The target was a chromo domain-containing protein from Gamasina.

Target sequence: MVSAEEKKDELRSDGEKKEKKARGFERGLEAEKILGATDAAGELMFLMKWKDSSDADVVPAKVANVKCPQVVIKYYEERLVWDSSTCGKDKK

Starting antibody Fv, numbered sequentially along each chain: VH: EVQLVESGGGLVQPGGSLRLSCAASGFTFIMFKMNWVRQAPGKGLEWVSYISPVGASAYYADSVKGRFTISRDNAKNSLYLQMNSLRAEDTAVYYCAREHIYLLGDLVEWVIAYWGQGTLVTVSS VL: DIVMTQSPLSLPVTPGEPASISCRSSQSVELSDDINYLDWYLQKPGQSPQLLIYLASNRASGVPDRFSGSGSGTDFTLKISRVEAEDVGVYYCMQDYDDPTFGQGTRLEIK

Predicted structure:
């Protein structure tokens, strides 16, 4: 098994493809954190910030739940609201 | 309801500058790619620029590269187009446009779908 | 830039008759067998453009089923099975495979 060096050189010499069509987990980047969410497409979608990139793009929650569950769990934990209104507000 | 309201158009001399604004409401602004598309009087549509949701990536038509700068302020739900070194051929109605997200299986696809009413820019001596 | 060429540029149609508009791209706008980055818009007189067909063949919400899109690669067609008076306007194809570019427009008129 010899030839890996030639393939590397061919890949480096190829023209750069526009980043516009690379999206989501297909970019091969590690998820850093979720910046927001929407259901505008009829399903829950996340705006995903990627490590070592200033960029973010939108991924389906169902995909993120599988590929980066710890990032998804952290997003929900940060948005957790405790229901303490019956204990605190009305009694004094 | 998605609303996009452009402003900042007017009459300007060749070589001058103008800044367009687009006020967005009715949706979570940061989630969406935003575009500027223009239409010269009596002519067809010409895409001008788009900007990624975070604002980290921006792309321009060749006809405006180096002269126009797209930007967004996600805290103010606003999109901007700074136009410098204006030319007569830049005379057009400028539309703010939001992409919509379509899900095809697990694939996320973006399509320009919502348009404002436009603001007229006239570049004339 | 990918050049989009529409034909015809002017399309007079009798109400109730079918209409067909062709759009051809200078290079393929297909990323896979199923995904063609070709959208169709209608601009009615005095209005902003509205999306009709996205990704070659999908009708946008609220678009009547008399509108249909087809094609792949470099050749695309918008069809209206029976033209109505409200369909008057200019039709544009647009590719979004690379930086977006529009066709020149097809003006549909009632004759």
């Amino acid at each position: 098994m010899v030839s890996a060096e030639e393939k590397k050189d061919e890949l480096r010499s190829d023209g750069e493809k526009k980043e516009k069509k690379a999206r989501g987990f297909e970019r091969g980047l590690e998820a850093e954190k979720i910046l927001g969410a929407t259901d505008a497409a009829g399903e829950l979608m996340f705006l995903m910030k990627w490590k070592d990139s200033s960029d973010a793009d939108v991924v389906p929650a169902k995909v993120a739940n599988v590929k980066c569950p710890q990032v998804v769990i952290k997003y929900y934990e940060e948005r957790l609201v405790w229901d303490s209104s019956t204990c605190g507000k009305d009694k004094k | 309801e998605v609303q996009l309201v452009e402003s900042g158009g007017g009459l300007v001399q060749p070589g001058g500058s103008l800044r367009l604004s687009c006020a967005a409401s009715g949706f979570t602004f940061i989630m969406f790619k935003m575009n500027w598309v223009r239409q010269a009087p009596g002519k067809g549509l010409e895409w001008v620029s788009y900007i990624s949701p975070v604002g980290a990536s921006a792309y321009y038509a060749d006809s405006v590269k180096g002269r126009f700068t797209i930007s967004r302020d996600n805290a103010k739900n606003s999109l901007y187009l700074q136009m410098n070194s204006l030319r007569a051929e830049d005379t057009a109605v400028y539309y703010c446009a939001r992409e919509h997200i379509y899900l095809l299986g697990d694939l996320v696809e973006w399509v320009i779908a919502y348009w404002g009413q436009g603001t007229l820019v006239t570049v004339s001596s | 830039d990918i050049v989009m060429t529409q034909s015809p540029l002017s399309l007079p149609v009798t109400p109730g008759e079918p209409a067909s508009i062709s759009c051809r791209s200078s290079q393929s706008v297909e990323l896979s067998d199923d995904i063609n980055y070709l959208d169709w818009y209608l601009q009615k007189p005095g209005q902003s453009p509205q999306l009709l067909i996205y990704l070659a063949s999908n009708r946008a919400s609220g678009v009547p089923d008399r509108f249909s899109g087809s094609g792949s690669g470099t050749d695309f067609t918008l069809k209206i099975s029976r033209v109505e008076a409200e369909d008057v306007g200019v039709y544009y194809c647009m590719q979004d495979y690379d930086d977006p570019t529009f066709g020149q427009g097809t003006r549909l008129e009632i004759k």

All structures and binding effects described here were computed, and none was measured.

Following light-chain D96Y and D99Q, the target was predicted to be bound about as well as by the starting antibody, which remained the working design. Light-chain D96 gave up a salt bridge to target K20, and neither new side chain found a lasting partner. The binder shifted, bringing light-chain L31 against target K20 and light-chain Y97 against target K18, which may have offset the loss.

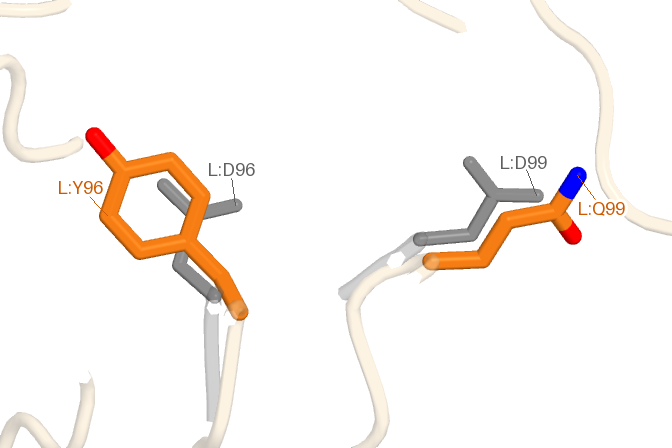
Light-chain D96Y and D99Q are shown with the old binder laid onto the new pose, old side chains gray and new ones orange; target residues, blue elsewhere, are too distant to draw. Each close-up shows one of several predicted models, with close polar atoms joined by dashes; the text goes by what most predictions agree on, which may be fewer bonds.

Carrying heavy-chain L103I and light-chain L31I, the binder was impaired in predicted binding relative to the working design, and the swaps were dropped. Heavy-chain L103 had rested against target E43, M45 and P60, whereas isoleucine met A41 and M45. Branching nearer the backbone may fit this patch less well. Light-chain position 31 stayed off the target, though its effect was not isolated.

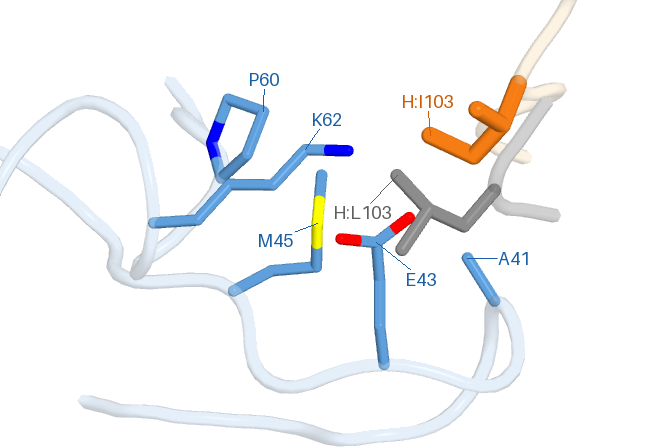
Heavy-chain L103I is shown with target A41, E43, M45, P60 and K62.

With light-chain Y37S and Y97D, predicted affinity was flat, and the working design stood. Light-chain Y37 had only grazed target R23, so serine had little to lose. The new aspartate brushed target K17 but formed no salt bridge, despite the opposite charges.

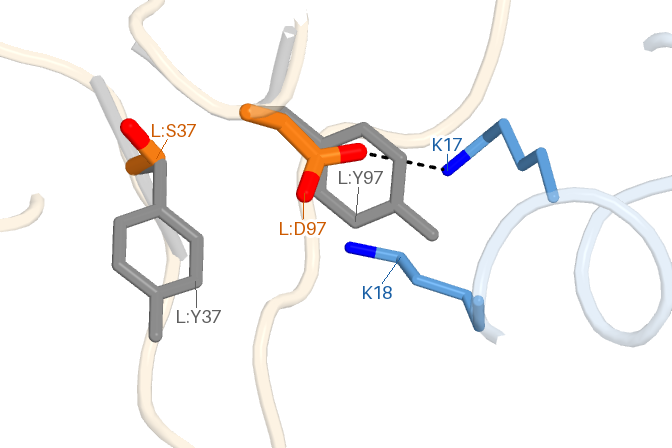
Light-chain Y97D and Y37S are shown with target K17 and K18, the old binder laid onto the new pose.

After heavy-chain W110Q and light-chain E30Q, the target was expected to be held about as well as by the working design, and neither swap was kept. The tryptophan had leaned on target V58, which glutamine scarcely reached, and heavy-chain H100 lost touch with target A40. Light-chain position 30 had no lasting contact either way. A large aromatic beside target V58 thus appeared dispensable.

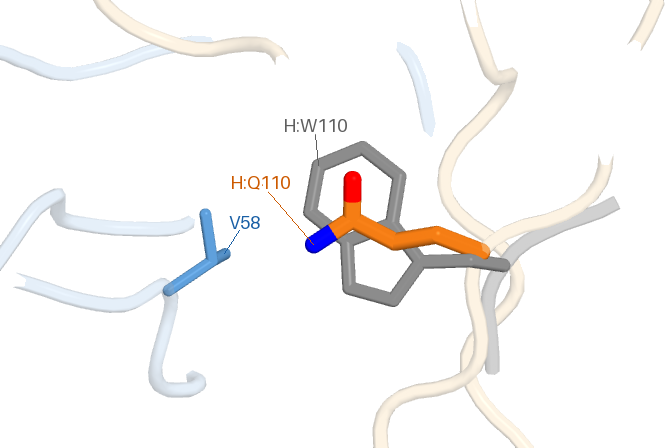
Heavy-chain W110Q is shown with target V58.

Carrying heavy-chain M31Y and G105E, the variant was modelled as a weaker binder than the working design and was set aside. The methionine had lain across target G36, A37, T38, F46 and L47. Tyrosine added a hydrogen bond to the backbone of target A37 but lost F46, and the binder moved, parting heavy-chain P53 from target L47. A rigid ring may follow these strands less easily than flexible methionine. Heavy-chain position 105 kept its backbone hydrogen bond to target K62, although losing glycine could also have mattered.

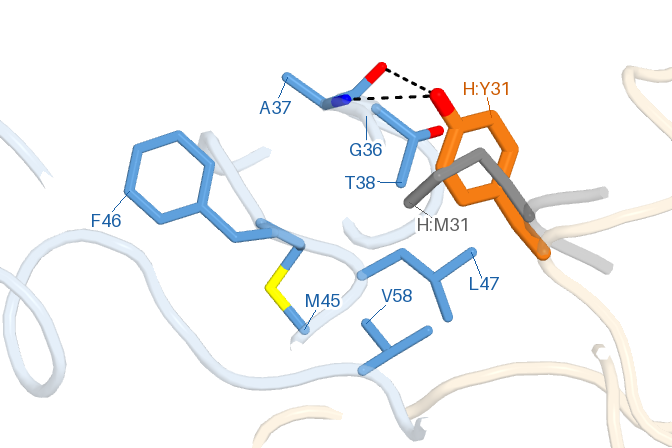
Heavy-chain M31Y is shown with target residues including G36, A37, T38, F46 and L47.

For heavy-chain Y50F and L103K, computed affinity was about level with the working design, which was retained. Lysine preserved the leucine's packing against target E43, M45 and P60 and added a salt bridge to E43, while heavy-chain D106 lost its bridge to target K62. Lysine's long hydrocarbon stem probably stood in for leucine, with the charge pairs roughly cancelling. Heavy-chain position 50 did not engage the target with either ring.

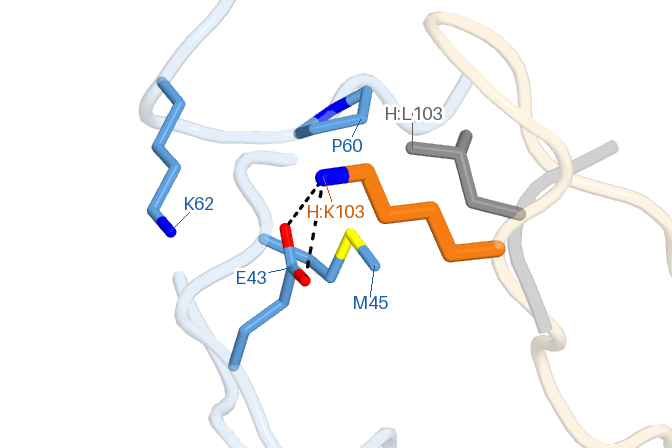
Heavy-chain L103K is shown with target E43, M45, P60 and K62.

Following heavy-chain F32T and light-chain Y97L, the target was predicted to be bound less well than by the working design, so both swaps were discarded. The phenylalanine had covered target A40, and the smaller threonine made no lasting contact. The leucine only skimmed target K17 and K21. As the binder repositioned, heavy-chain I30, H100 and L103 lost target L47, A40 and P60 respectively, suggesting that the phenylalanine had helped seat the heavy-chain loops.

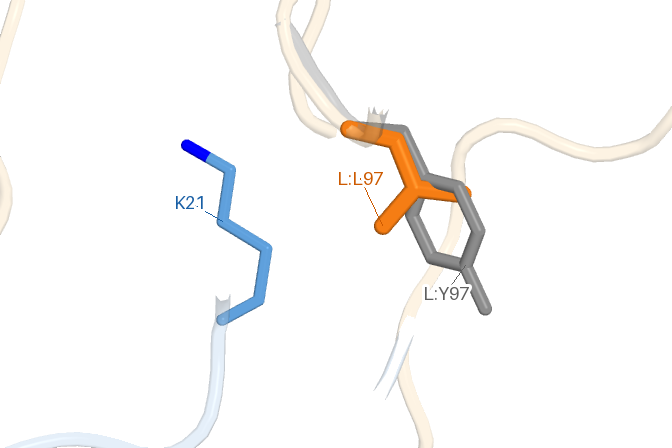
Light-chain Y97L is shown with target K21, the old binder laid onto the new pose.

Bearing heavy-chain K33D and Y50K, the binder fell behind the working design in predicted binding and was not carried forward. Neither original residue had engaged the target. The aspartate formed a salt bridge with target R23, but the new lysine put a positive charge near that same arginine. The binding geometry changed, and heavy-chain V108 left target V58. Repulsion may have outweighed the new attraction.

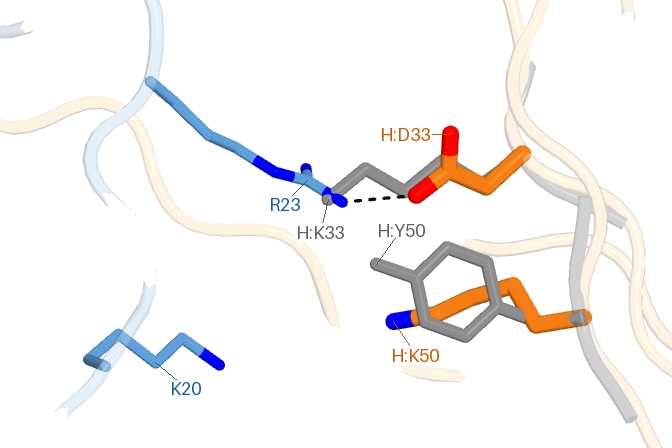
Heavy-chain Y50K and K33D are shown with target K20 and R23.

With heavy-chain S52G and light-chain Y97G, predicted affinity was essentially unchanged, and the working design stayed. The serine's faint contact with target D55 disappeared, while the light-chain glycine just reached target K18. Although the binder settled differently, neither removed side chain seemed to have been contributing much.

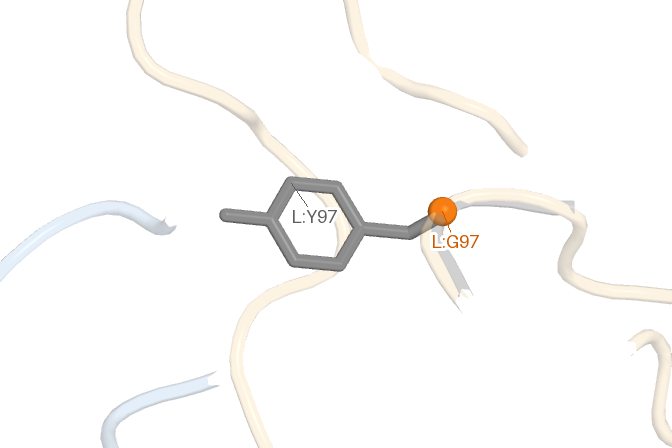
Light-chain Y97G is shown with the old binder laid onto the new pose and no target residue near enough to draw.

Following light-chain D98E and D99N, the target was predicted to be bound better than by the working design, and this variant took its place. Neither aspartate in CDR-L3 had held the target. The longer glutamate made a salt bridge to target K17, while the asparagine lay against K17 and hydrogen-bonded to the backbone of target K18 through both its side chain and its backbone. Heavy-chain Y50 and Y59 also closed onto this lysine-rich loop. Securing the loop plausibly explained the gain, though the credit could not be divided between the swaps.

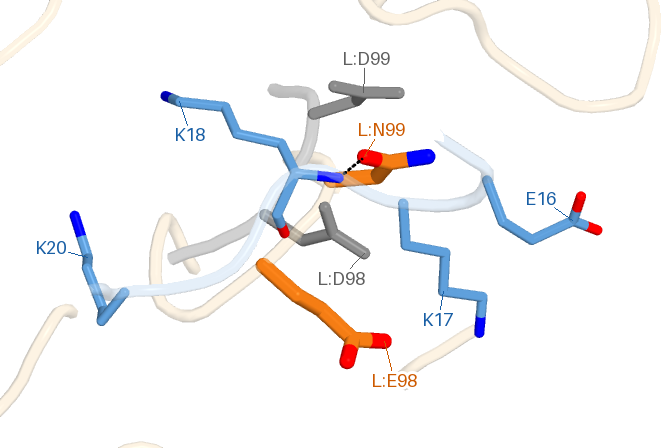
Light-chain D98E and D99N are shown with target E16, K17, K18 and K20.

Carrying heavy-chain I51D and G105S, the binder was predicted to be weaker than the new working design, and the swaps were dropped. The aspartate bridged to target R12 from a position that had been outside the interface, while serine lost the glycine's slight contact with target K62. Heavy-chain I30 and A56 came away from target L47 and S54. Isoleucine at this site usually supports the antibody's own core, so a charge may have unsettled CDR-H2.

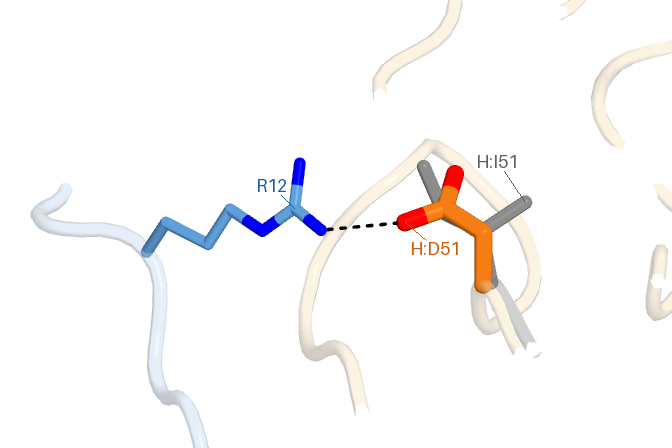
Heavy-chain I51D is shown with target R12.

For heavy-chain Y59E and H100Y, computed affinity was down, leaving the working design in place. Heavy-chain Y59 had lain along target K17 and K18 and hydrogen-bonded to K21, whereas glutamate merely brushed target E16. The new tyrosine only grazed target A40 and A41, where histidine had packed against A40, and heavy-chain F32 lost A40 too. Either swap could have been responsible, but a negative charge did not reproduce the ring's contacts with the lysines.

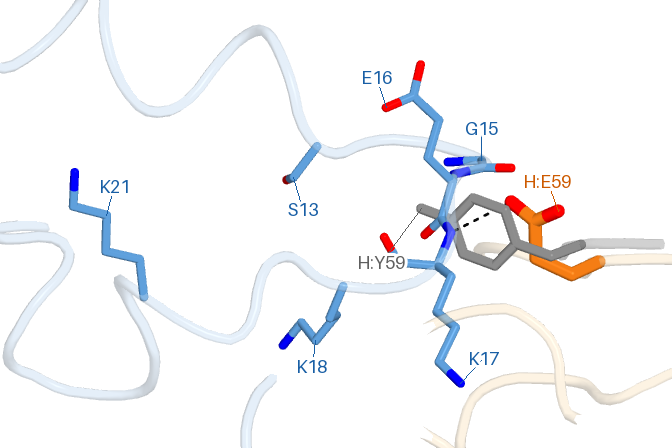
Heavy-chain Y59E is shown with target residues including E16, K17, K18 and K21.

After heavy-chain P53Q and light-chain Y97L, the target was expected to be held more tightly than by the working design, and both swaps were adopted. Glutamine sat against target L47 as proline had, and leucine skimmed target K18, E19 and K20 as tyrosine had. Salt bridges from heavy-chain E99 to target K18 and from light-chain D1 to target K17 were lost. The contacts did not explain the improvement.

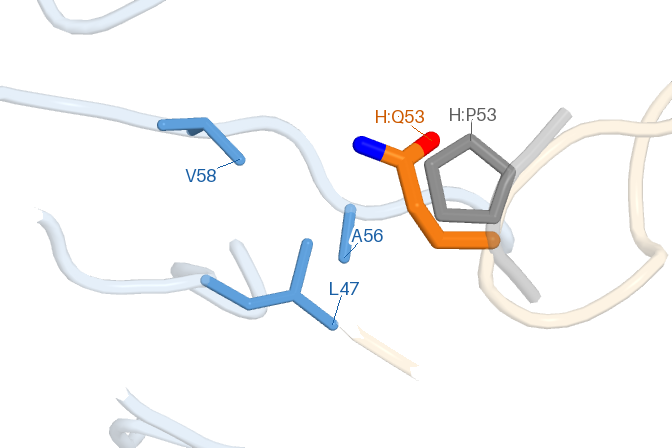
Heavy-chain P53Q is shown with target L47, A56 and V58.

Carrying heavy-chain Q53F and H100V, the variant was greatly impaired in predicted binding relative to the working design and was discarded. Phenylalanine kept the contact with target L47 and spread onto target A56, D57 and V58, while valine gave up the histidine's contact with target A40. That contact had disappeared without cost in the heavy-chain W110Q variant, so its loss alone seemed an insufficient explanation. The bulky ring may have fitted poorly, or valine may have altered CDR-H3.

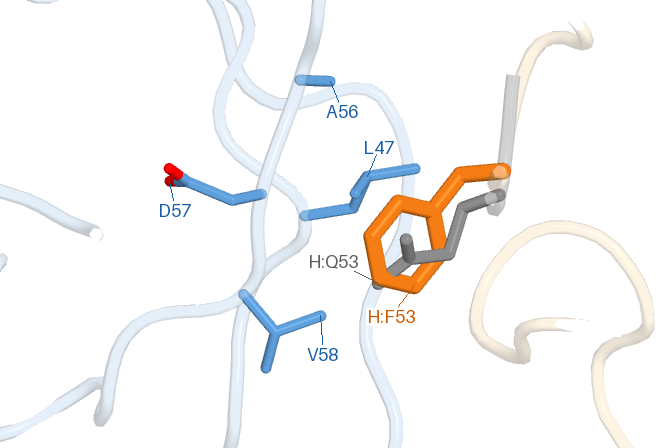
Heavy-chain Q53F is shown with target L47, A56, D57 and V58.

With heavy-chain F32L and L103I, predicted affinity fell far below that of the working design, and neither swap was kept. Leucine lost the phenylalanine's contact with target A40, and isoleucine traded target M45 for A41 while retaining E43. The binder shifted, and heavy-chain Y50 and Y59 lost their packing against the target's lysine-rich loop. This agreed with the earlier signs that a ring suited heavy-chain position 32 and that early branching did not suit 103, although neither was tested alone.

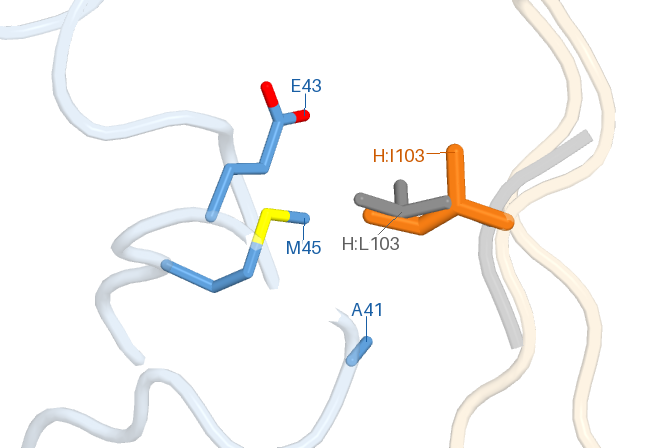
Heavy-chain L103I is shown with target A41, E43 and M45, the old binder laid onto the new pose.

Following heavy-chain A56K and light-chain N99Y, the target was predicted to be bound more weakly than by the working design, which was retained. Lysine kept the alanine's contact with target S54 but lost D55, despite its complementary charge. Tyrosine lay against target D14 and G15, abandoning the asparagine's hydrogen bonds to target K18, and heavy-chain Y59 came off K17 and K18. A small amide probably matched that stretch of backbone better than a large ring.

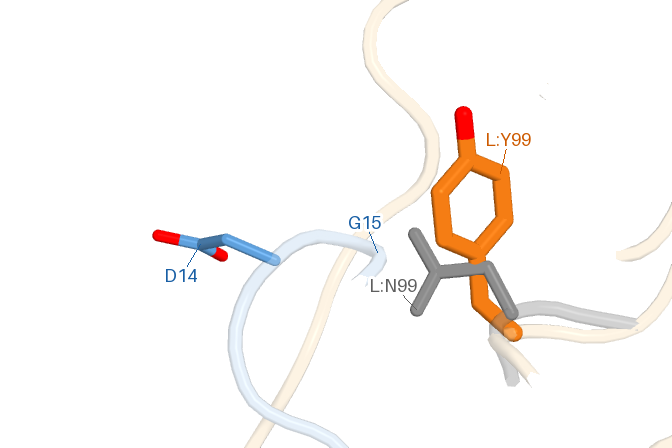
Light-chain N99Y is shown with target D14 and G15, the old binder laid onto the new pose.

Bearing heavy-chain M31E and I101E, the binder was modelled as far weaker than the working design, and the swaps were rejected. The methionine's broad footprint shrank to packing and hydrogen bonding with target T38. Heavy-chain E101 kept the isoleucine's contact with target A41 and also met M45, while heavy-chain V108 lost its backbone hydrogen bond to target R23. Both carboxylates faced a largely nonpolar surface without a salt bridge, probably paying a high price for shedding water.

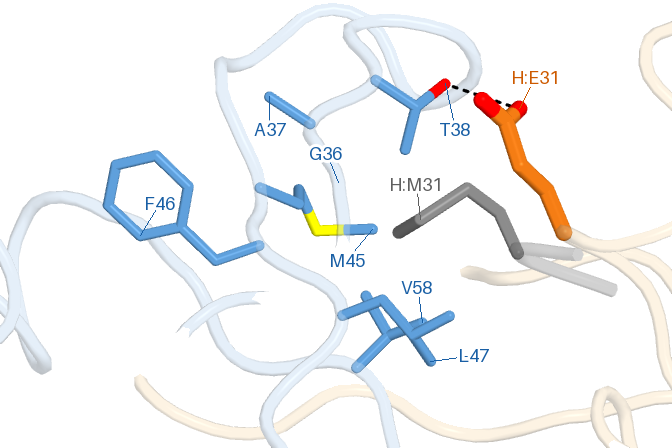
Heavy-chain M31E is shown with target residues including G36, A37, T38, F46 and L47.

The best design overall carried heavy-chain P53Q and light-chain Y97L, D98E and D99N. It was predicted to bind better than the starting antibody, with a confidently modelled interface.

Final sequence: VH: EVQLVESGGGLVQPGGSLRLSCAASGFTFIMFKMNWVRQAPGKGLEWVSYISQVGASAYYADSVKGRFTISRDNAKNSLYLQMNSLRAEDTAVYYCAREHIYLLGDLVEWVIAYWGQGTLVTVSS VL: DIVMTQSPLSLPVTPGEPASISCRSSQSVELSDDINYLDWYLQKPGQSPQLLIYLASNRASGVPDRFSGSGSGTDFTLKISRVEAEDVGVYYCMQDLENPTFGQGTRLEIK

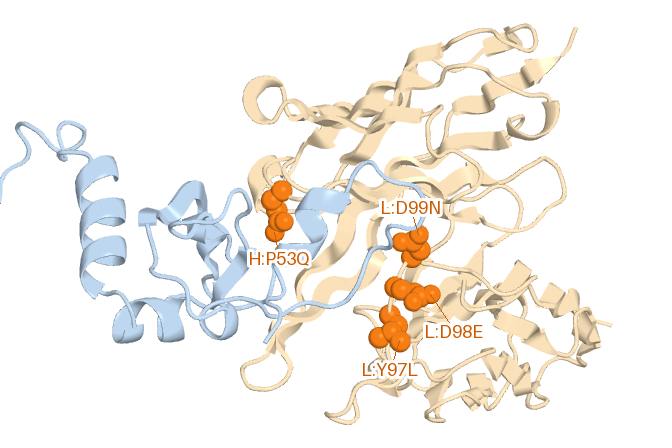
The whole final complex is shown with the target pale blue, the binder pale orange and the side chains that differ from the start as orange spheres.

Taken together, the predictions favored mostly nonpolar packing on and beside the target's strands, combined with a polar grip on its lysine-rich loop. Because swaps came in pairs, preferences at single positions remained inferences. The first surface was best served by flexible, hydrophobic heavy-chain M31 across target G36 to T38, F46 and L47, with heavy-chain F32 and H100 at target A40 and heavy-chain I101 at A41. Heavy-chain position 103 accepted leucine or lysine beside target E43 and M45, and glutamine suited heavy-chain position 53 beside target L47.

At the loop, the predictions favored acidic light-chain E98 for target K17, the small amide of light-chain N99 for the backbone of target K18, and aromatic heavy-chain Y59 along both lysines. Heavy-chain V108 and E109 held nearby target R23 but were never varied.

The predictions argued against acids at heavy-chain 31, 51, 59 and 101, smaller residues at heavy-chain 32, isoleucine at heavy-chain 103, replacing heavy-chain H100 or G105, and a positive charge near target R23. They also disfavored bulky rings at heavy-chain 31 and 53 and light-chain 99. An added salt bridge or a wider footprint was not enough by itself to raise predicted affinity.